# Mutating a minibinder against a phage head-tail adaptor

The target is a phage head-tail adaptor from Clostridium.

Target sequence: MQFINPIYLVENQNCTSDDNGDIKNNPIQRKVLADIESIKQTEFYQAQANGLKPEITFIVRSFEYKGEKNIKHGEKNYKLLRSFDRLDGFTELVCIGVVNNVSS

Starting binder: SFKKMKKKLKKHLKKLGKKMKKEAGFSKKEIKEIAEKLIEKSEKSYERNPPFDELEKIFLEGRLKKSMDKVVDKLIKEKLAEQNQ

In silico complex, binder last:
């Protein structure tokens, strides 16, 4: 319950085949402070029933979350598996890691 | 869509509203405003990340009902603390 972890909520830019220039834009990244939770056993079983392997949960204030599907924390990129509004002012972002450029 | 789930959540909120009135003396106006906000938040969240299949929809409904229970229980505790000090 400590909102000290900066994460970046990456603007959704994936239009399917709408030709408005290029698919590859420089999406806006909004920095917010988050709490980090490990995946709880019940959430893990629920995600496994859907064939998903969640890795990390970010907790953000609900008014800051605009439905972004890509999250950055440190050097690691995450894809949203599920968002859940707790209805108490906080939203859970259950995420799976995506492969980064690990050149080092 | 959310429409079907909205009706089920409203029914659950009516039960919680009775609890709020009985346990902490919330007014009808307060209960209505709280229920409307909870439904509005649920709808916005649903529209941003809708469930992909029927199983996820069932889990989401259950989670939302549990979250509403927790929010209402916290509101009841806070109201009683204000009155009993």
């Amino acid at each position: 319950m400590q909102f000290i972890n900066p994460i970046y909520l990456v603007e959704n830019q994936n239009c399917t085949s709408d030709d408005n220039g290029d698919i590859k834009n420089n999406p806006i990244q909004r920095k917010v402070l988050a709490d980090i939770e490990s995946i709880k056993q019940t959430e893990f079983y629920q995600a496994q029933a859907n064939g998903l392997k969640p890795e990390i949960t970010f907790i953000v204030r609900s008014f800051e979350y605009k439905g972004e599907k890509n999250i950055k924390h440190g050097e690691k990129n995450y894809k949203l598996l599920r968002s859940f509004d707790r209805l108490d002012g906080f939203t859970e972002l259950v995420c799976i890691g995506v492969v980064n450029n690990v050149s080092s | 869509s959310f429409k079907k789930m909205k009706k089920k959540l409203k029914k659950h909120l009516k039960k919680l509203g009775k609890k709020m009135k009985k346990e902490a003396g919330f007014s009808k106006k307060e209960i209505k405003e709280i229920a409307e906000k909870l439904i509005e938040k649920s709808e916005k969240s649903y529209e941003r990340n809708p469930p992909f299949d029927e199983l996820e929809k069932i889990f989401l409904e259950g989670r939302l009902k549990k979250s509403m229970d927790k929010v209402v229980d916290k509101l009841i505790k806070e109201k009683l603390a204000e009155q009993n000090q």

Every structure described here, and every gain, loss or lack of effect, is computed rather than measured.

Round 1. The binder mutations S45F and S67R rank far worse than the starting design, which remains the incumbent. S45, on helix 2, grazes target F84 and D85, while S67, on helix 3, rests against target R86 and L87. The variant has no reliable pose, so its contacts are unknown, but one or both larger side chains may lack room.

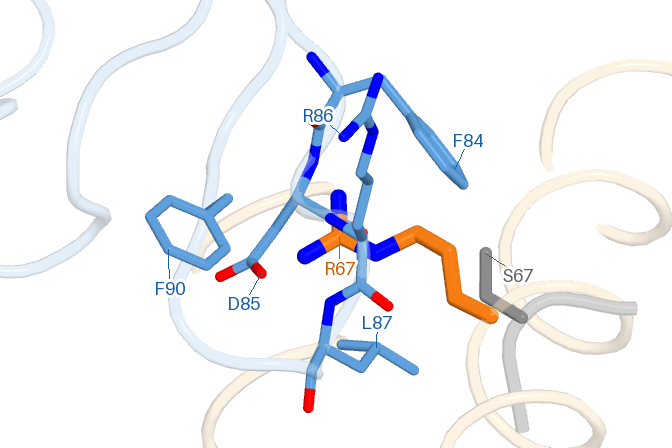
S67R laid onto the earlier design's pose near target F84, R86 and L87, with the old side chain gray, the new one orange and target residues blue. Dashes in these pictures mark polar contacts in a single prediction; some don't hold up in repeat predictions, and the text doesn't count them.

Round 2. With S42F and F59S, the design comes out far behind in the prediction. Binder S42 only brushes target L87, and F59 lies against target Q46. The variant cannot be placed with confidence. Crowding at 42 and lost packing at 59 are both plausible causes.

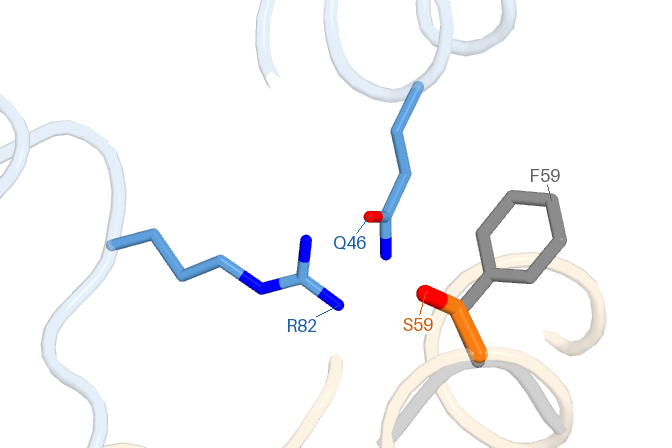
F59S laid onto the earlier design's pose, beside target Q46 and R82.

Round 3. F59I and S67A improve the modelled interface, and both are carried forward. These helix 3 positions keep their partners: target Q46 for I59, and target R86 and L87 for A67. The contacts therefore do not explain the gain. Alanine favors a helix and may suit the nonpolar L87 better than serine does, but neither mutation is tested alone.

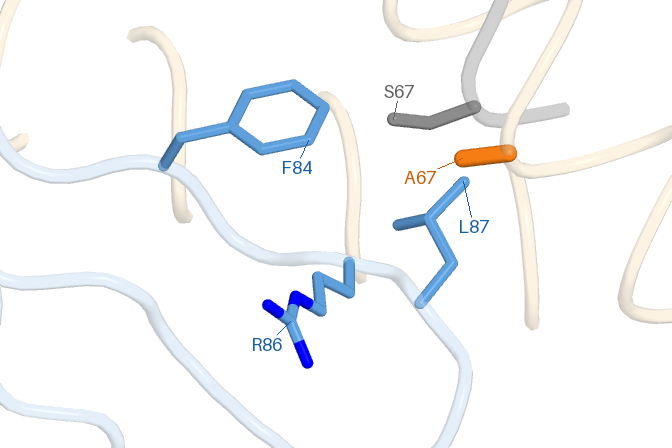
S67A beside target F84, R86 and L87.

Round 4. The pair K4R and S45N is predicted to be helpful and joins the incumbent. Position 4, on helix 1, makes no lasting target contact with either side chain. N45 keeps the serine's hydrogen bond to the backbone of target D85 and now packs against F84 and D85. Binder N49, in the nearby loop, also gains packing and a hydrogen bond to the backbone of target S83. Closer engagement of this target strand is a likely explanation, although K4R may contribute.

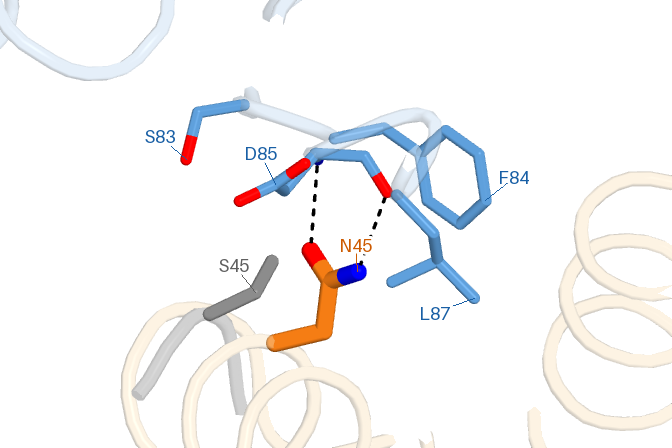
S45N beside target S83, F84, D85 and L87.

Round 5. N45R, N49G and L64W together underperform badly in silico. The incumbent's two asparagines hydrogen-bond to the target backbone at D85 and S83, and its L64 sits against target F84 and L87. No dependable pose emerges. Removing both amides may release the strand, and tryptophan may be too large for the leucine's place.

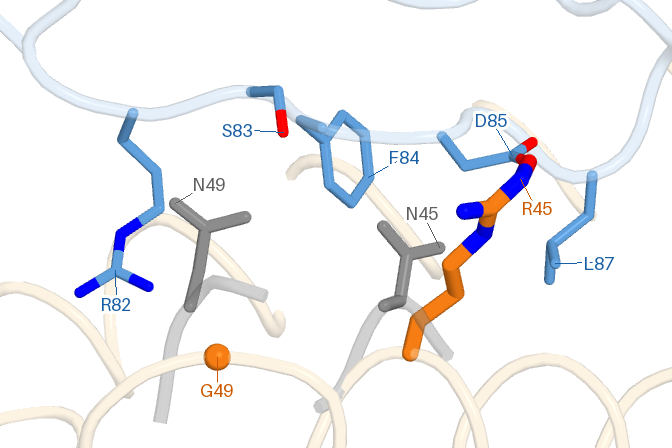
N45R and N49G with target R82 through D85 and L87.

Round 6. L60G with M68W ranks far worse. Binder L60 covers target F84 and M68 touches target L87, two nonpolar contacts along helix 3. The variant's placement is uncertain. Glycine removes a packing side chain and tends to destabilize helices, while tryptophan adds rigid bulk, so either could be responsible.

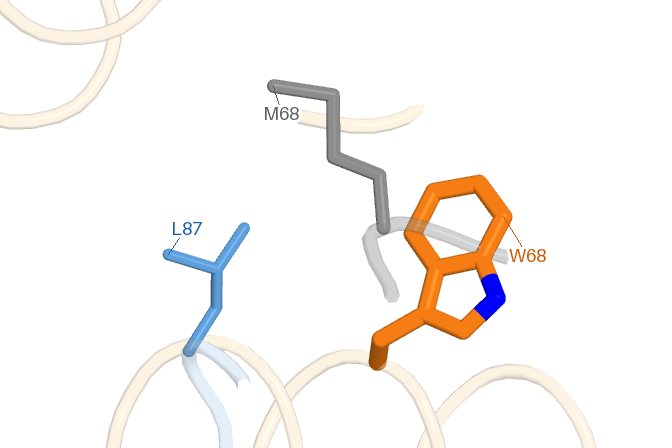
M68W laid onto the earlier design's pose, beside target L87.

Round 7. I58M, G62A and K66E come out ahead in the prediction, and all three are kept. None of these helix 3 positions holds a steady contact with the target before or after, so direct contacts offer no explanation. Replacing glycine with alanine may stabilize the helix that presents binder L60, R63 and L64, but the gain belongs to the three mutations jointly.

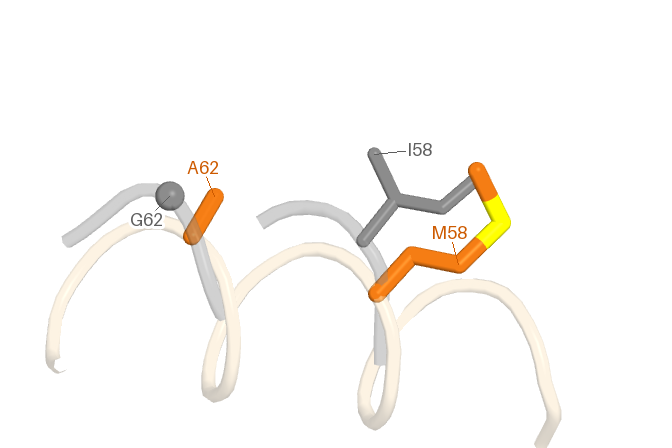
I58M and G62A, with no target residue close enough to be drawn.

Round 8. With R48F and R63K, the modelled interface deteriorates. Binder R48 lies against target Y65 and hydrogen-bonds to its backbone. Phenylalanine cannot donate that bond and instead meets target K66 and G67. Binder R63 forms salt bridges with target E43 and E92, despite the like charge of target K40 nearby. Lysine retains the E43 bridge and the packing on target F84 but loses E92. Arginine's broad charged group is probably better at spanning both acids.

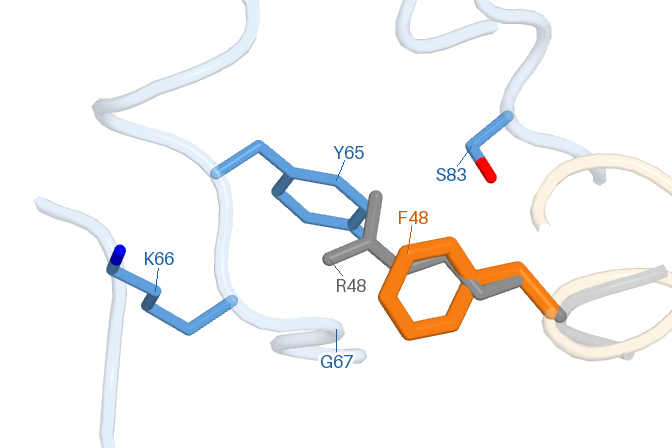
R48F beside target Y65, K66, G67 and S83.

Round 9. R48Y combined with R63S is predicted to be very harmful. Y48 packs along target Y65, K66 and G67, and its backbone hydrogen-bonds to target K69, but the bond to Y65 is gone. S63 still touches target F84 while giving up both salt bridges. The new aromatic packing apparently cannot make up for the lost polar interactions.

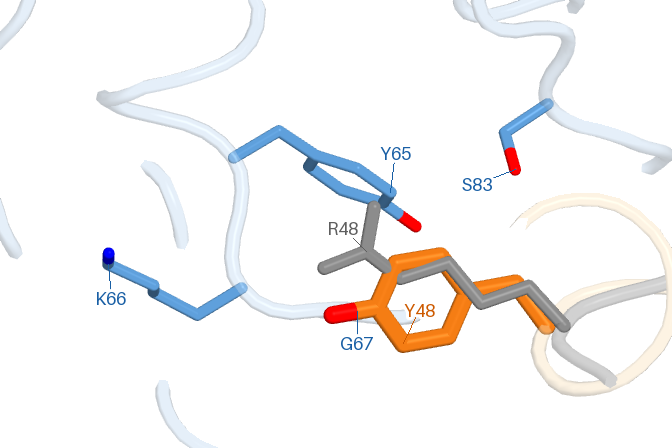
R48Y beside target Y65, K66, G67 and S83.

Round 10. R48F, now paired with N49F, falls far behind in the prediction. F48 touches only target G67. F49 spreads over target L80 through S83 but loses the asparagine's hydrogen bonds to the backbone and side chain of S83. Binder E56 gains a hydrogen bond to target N50. Since R63 is retained, the result suggests that polar side chains at 48, 49 or both matter in their own right.

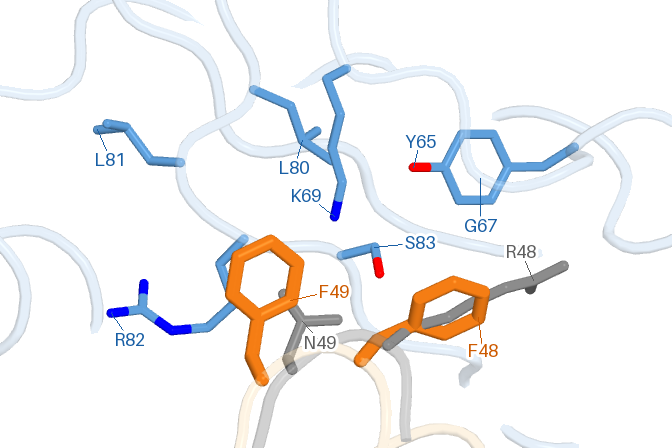
N49F and R48F among target Y65, G67, K69 and L80 through S83.

Round 11. The variant carrying N49S and E56Y underperforms in silico. S49 keeps the packing on target S83 and the hydrogen bond to its backbone, but loses the bond to its side chain and the contact with target R82. Binder E56 only skims target Q46 and R82, whereas Y56 packs against Q46 and hydrogen-bonds to the backbone of target A47. Binder R63 also comes to rest against target K40. Serine may be too short to replace asparagine fully, though the tyrosine could carry its own cost.

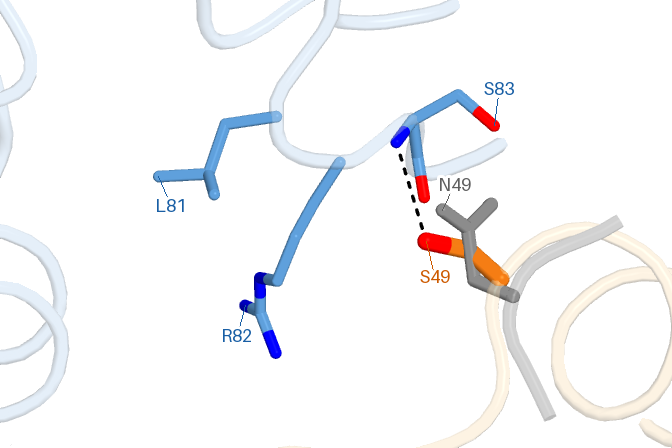
N49S beside target L81, R82 and S83.

Round 12. K41Y and A67L rank far worse. Binder K41 and A67 both touch target L87, from helices 2 and 3 respectively, and the variant has no trustworthy pose. Bulkier side chains may intrude on the space that this target leucine occupies.

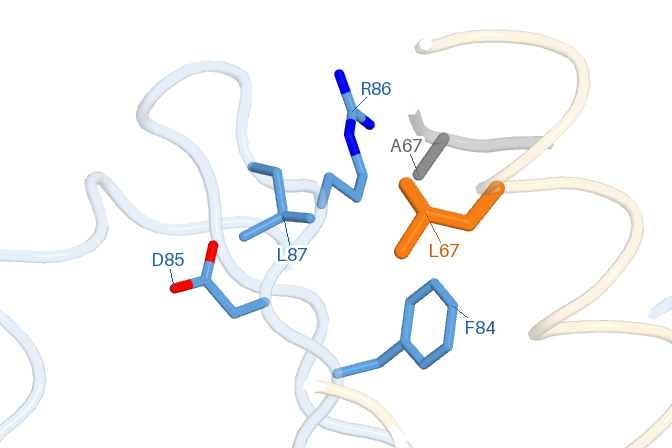
A67L with target F84 through L87.

Round 13. The modelled interface deteriorates sharply with I59W, A62T and V71I. W59 trades target Q46 for Q41, F44, R82 and F84. T62 still has no steady target contact, and I71 keeps the valine's partners, target L87 and D88. Binder R63 now lies near the positive target R86. The tryptophan may shift the fit, and the β-branched threonine may weaken the helix. Touching more of the target does not ensure a better prediction.

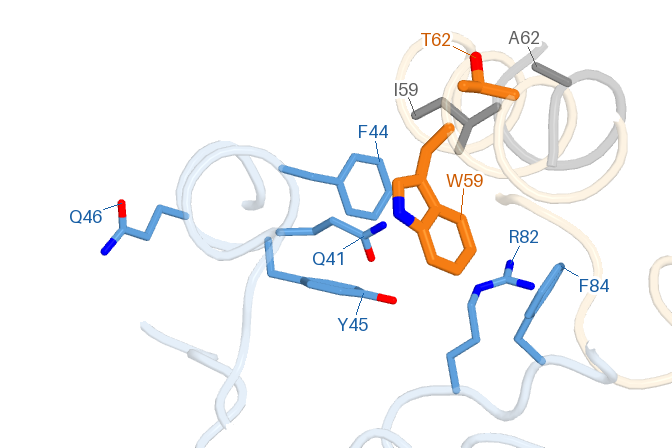
I59W and A62T with target Q41, F44, Q46, R82 and F84.

Round 14. R63L plus M68W is predicted to be strongly harmful, and no convincing pose is found. Leucine cannot form the arginine's salt bridges to target E43 and E92, and tryptophan replaces a flexible methionine against target L87. Both variants containing M68W fare poorly, but each also changes another interface residue, so the cause remains open.

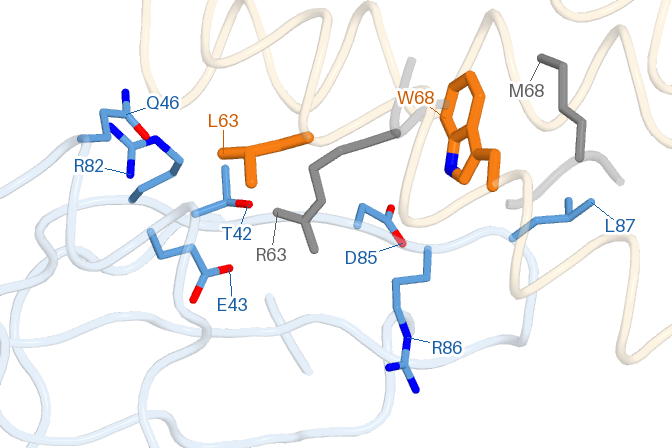
R63L and M68W with target E43, Q46, R82, R86 and L87.

Round 15. L38A and A67E come out far behind in the prediction. Shortening L38, on helix 2, removes its contact with target L87. Where A67 touches L87 alone, E67 also reaches target F84 and R86, placing a charge beside nonpolar side chains. Binder R63 loses its bridge to target E43 and approaches the like charge of R86. Disturbed packing around L87 may thus spread to the neighboring salt bridges.

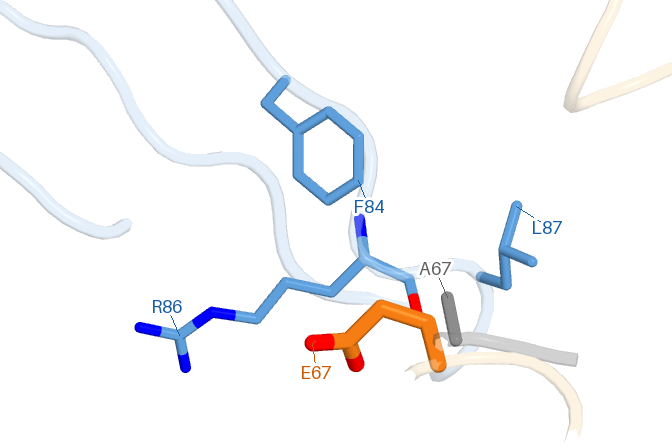
A67E beside target F84, R86 and L87.

Round 16. With K41H and N45M, the design ranks far worse and cannot be reliably positioned. In the incumbent, K41 leans on target L87, and N45 packs on target F84 and D85 while bonding to the D85 backbone. Methionine lacks the amide for that hydrogen bond, and histidine may pack less well than lysine's flexible chain.

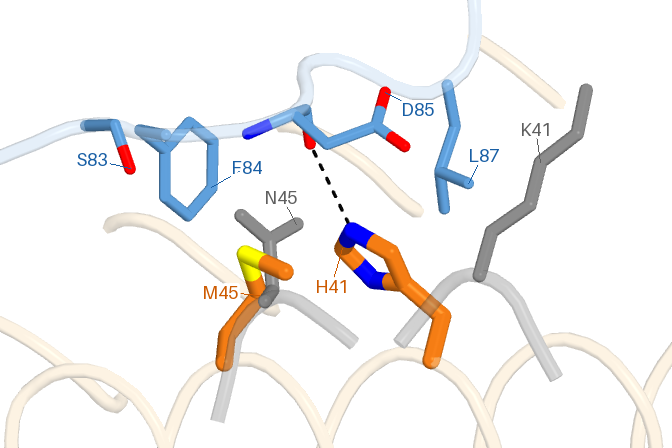
N45M and K41H with target S83, F84, D85 and L87.

The best design is the incumbent from round 7, which ranks far better than the start and has a confidently predicted interface. It carries K4R, S45N, I58M, F59I, G62A, K66E and S67A.

Final binder: SFKRMKKKLKKHLKKLGKKMKKEAGFSKKEIKEIAEKLIEKSEKNYERNPPFDELEKMILEARLKEAMDKVVDKLIKEKLAEQNQ

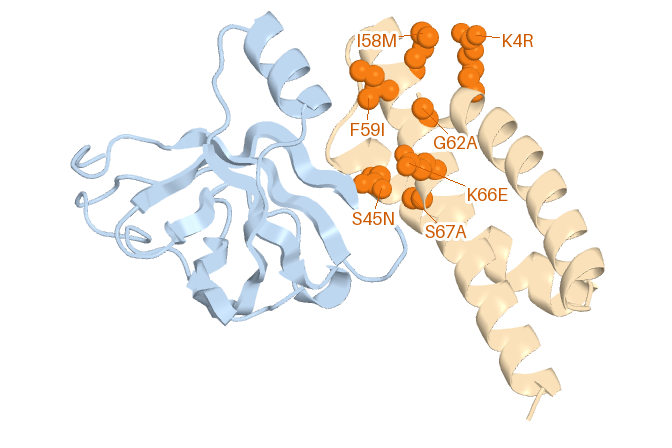
The whole final complex, with the target pale blue, the binder pale orange and side chains that differ from the start as orange spheres.

The predictions favor a binder that fits closely around target F84 and L87. Binder L60 and L64 cover F84, while L38, K41, L64, A67, M68 and V71 surround L87, mostly with aliphatic side chains. Position 67 appears to need a small residue, and isoleucine serves at 59 against target Q46. Around this core, the favored side chains are polar: asparagines at 45 and 49 for the target strand at D85 and S83, arginine at 48 for the backbone of target Y65, and arginine at 63 for target E43 and E92.

The predictions disfavor bulky or acidic additions around L87, trimming of the packing leucines, and replacement of those asparagines and arginines, even when aromatic rings add contacts. Because every round combines mutations, each preference for a single position remains an inference.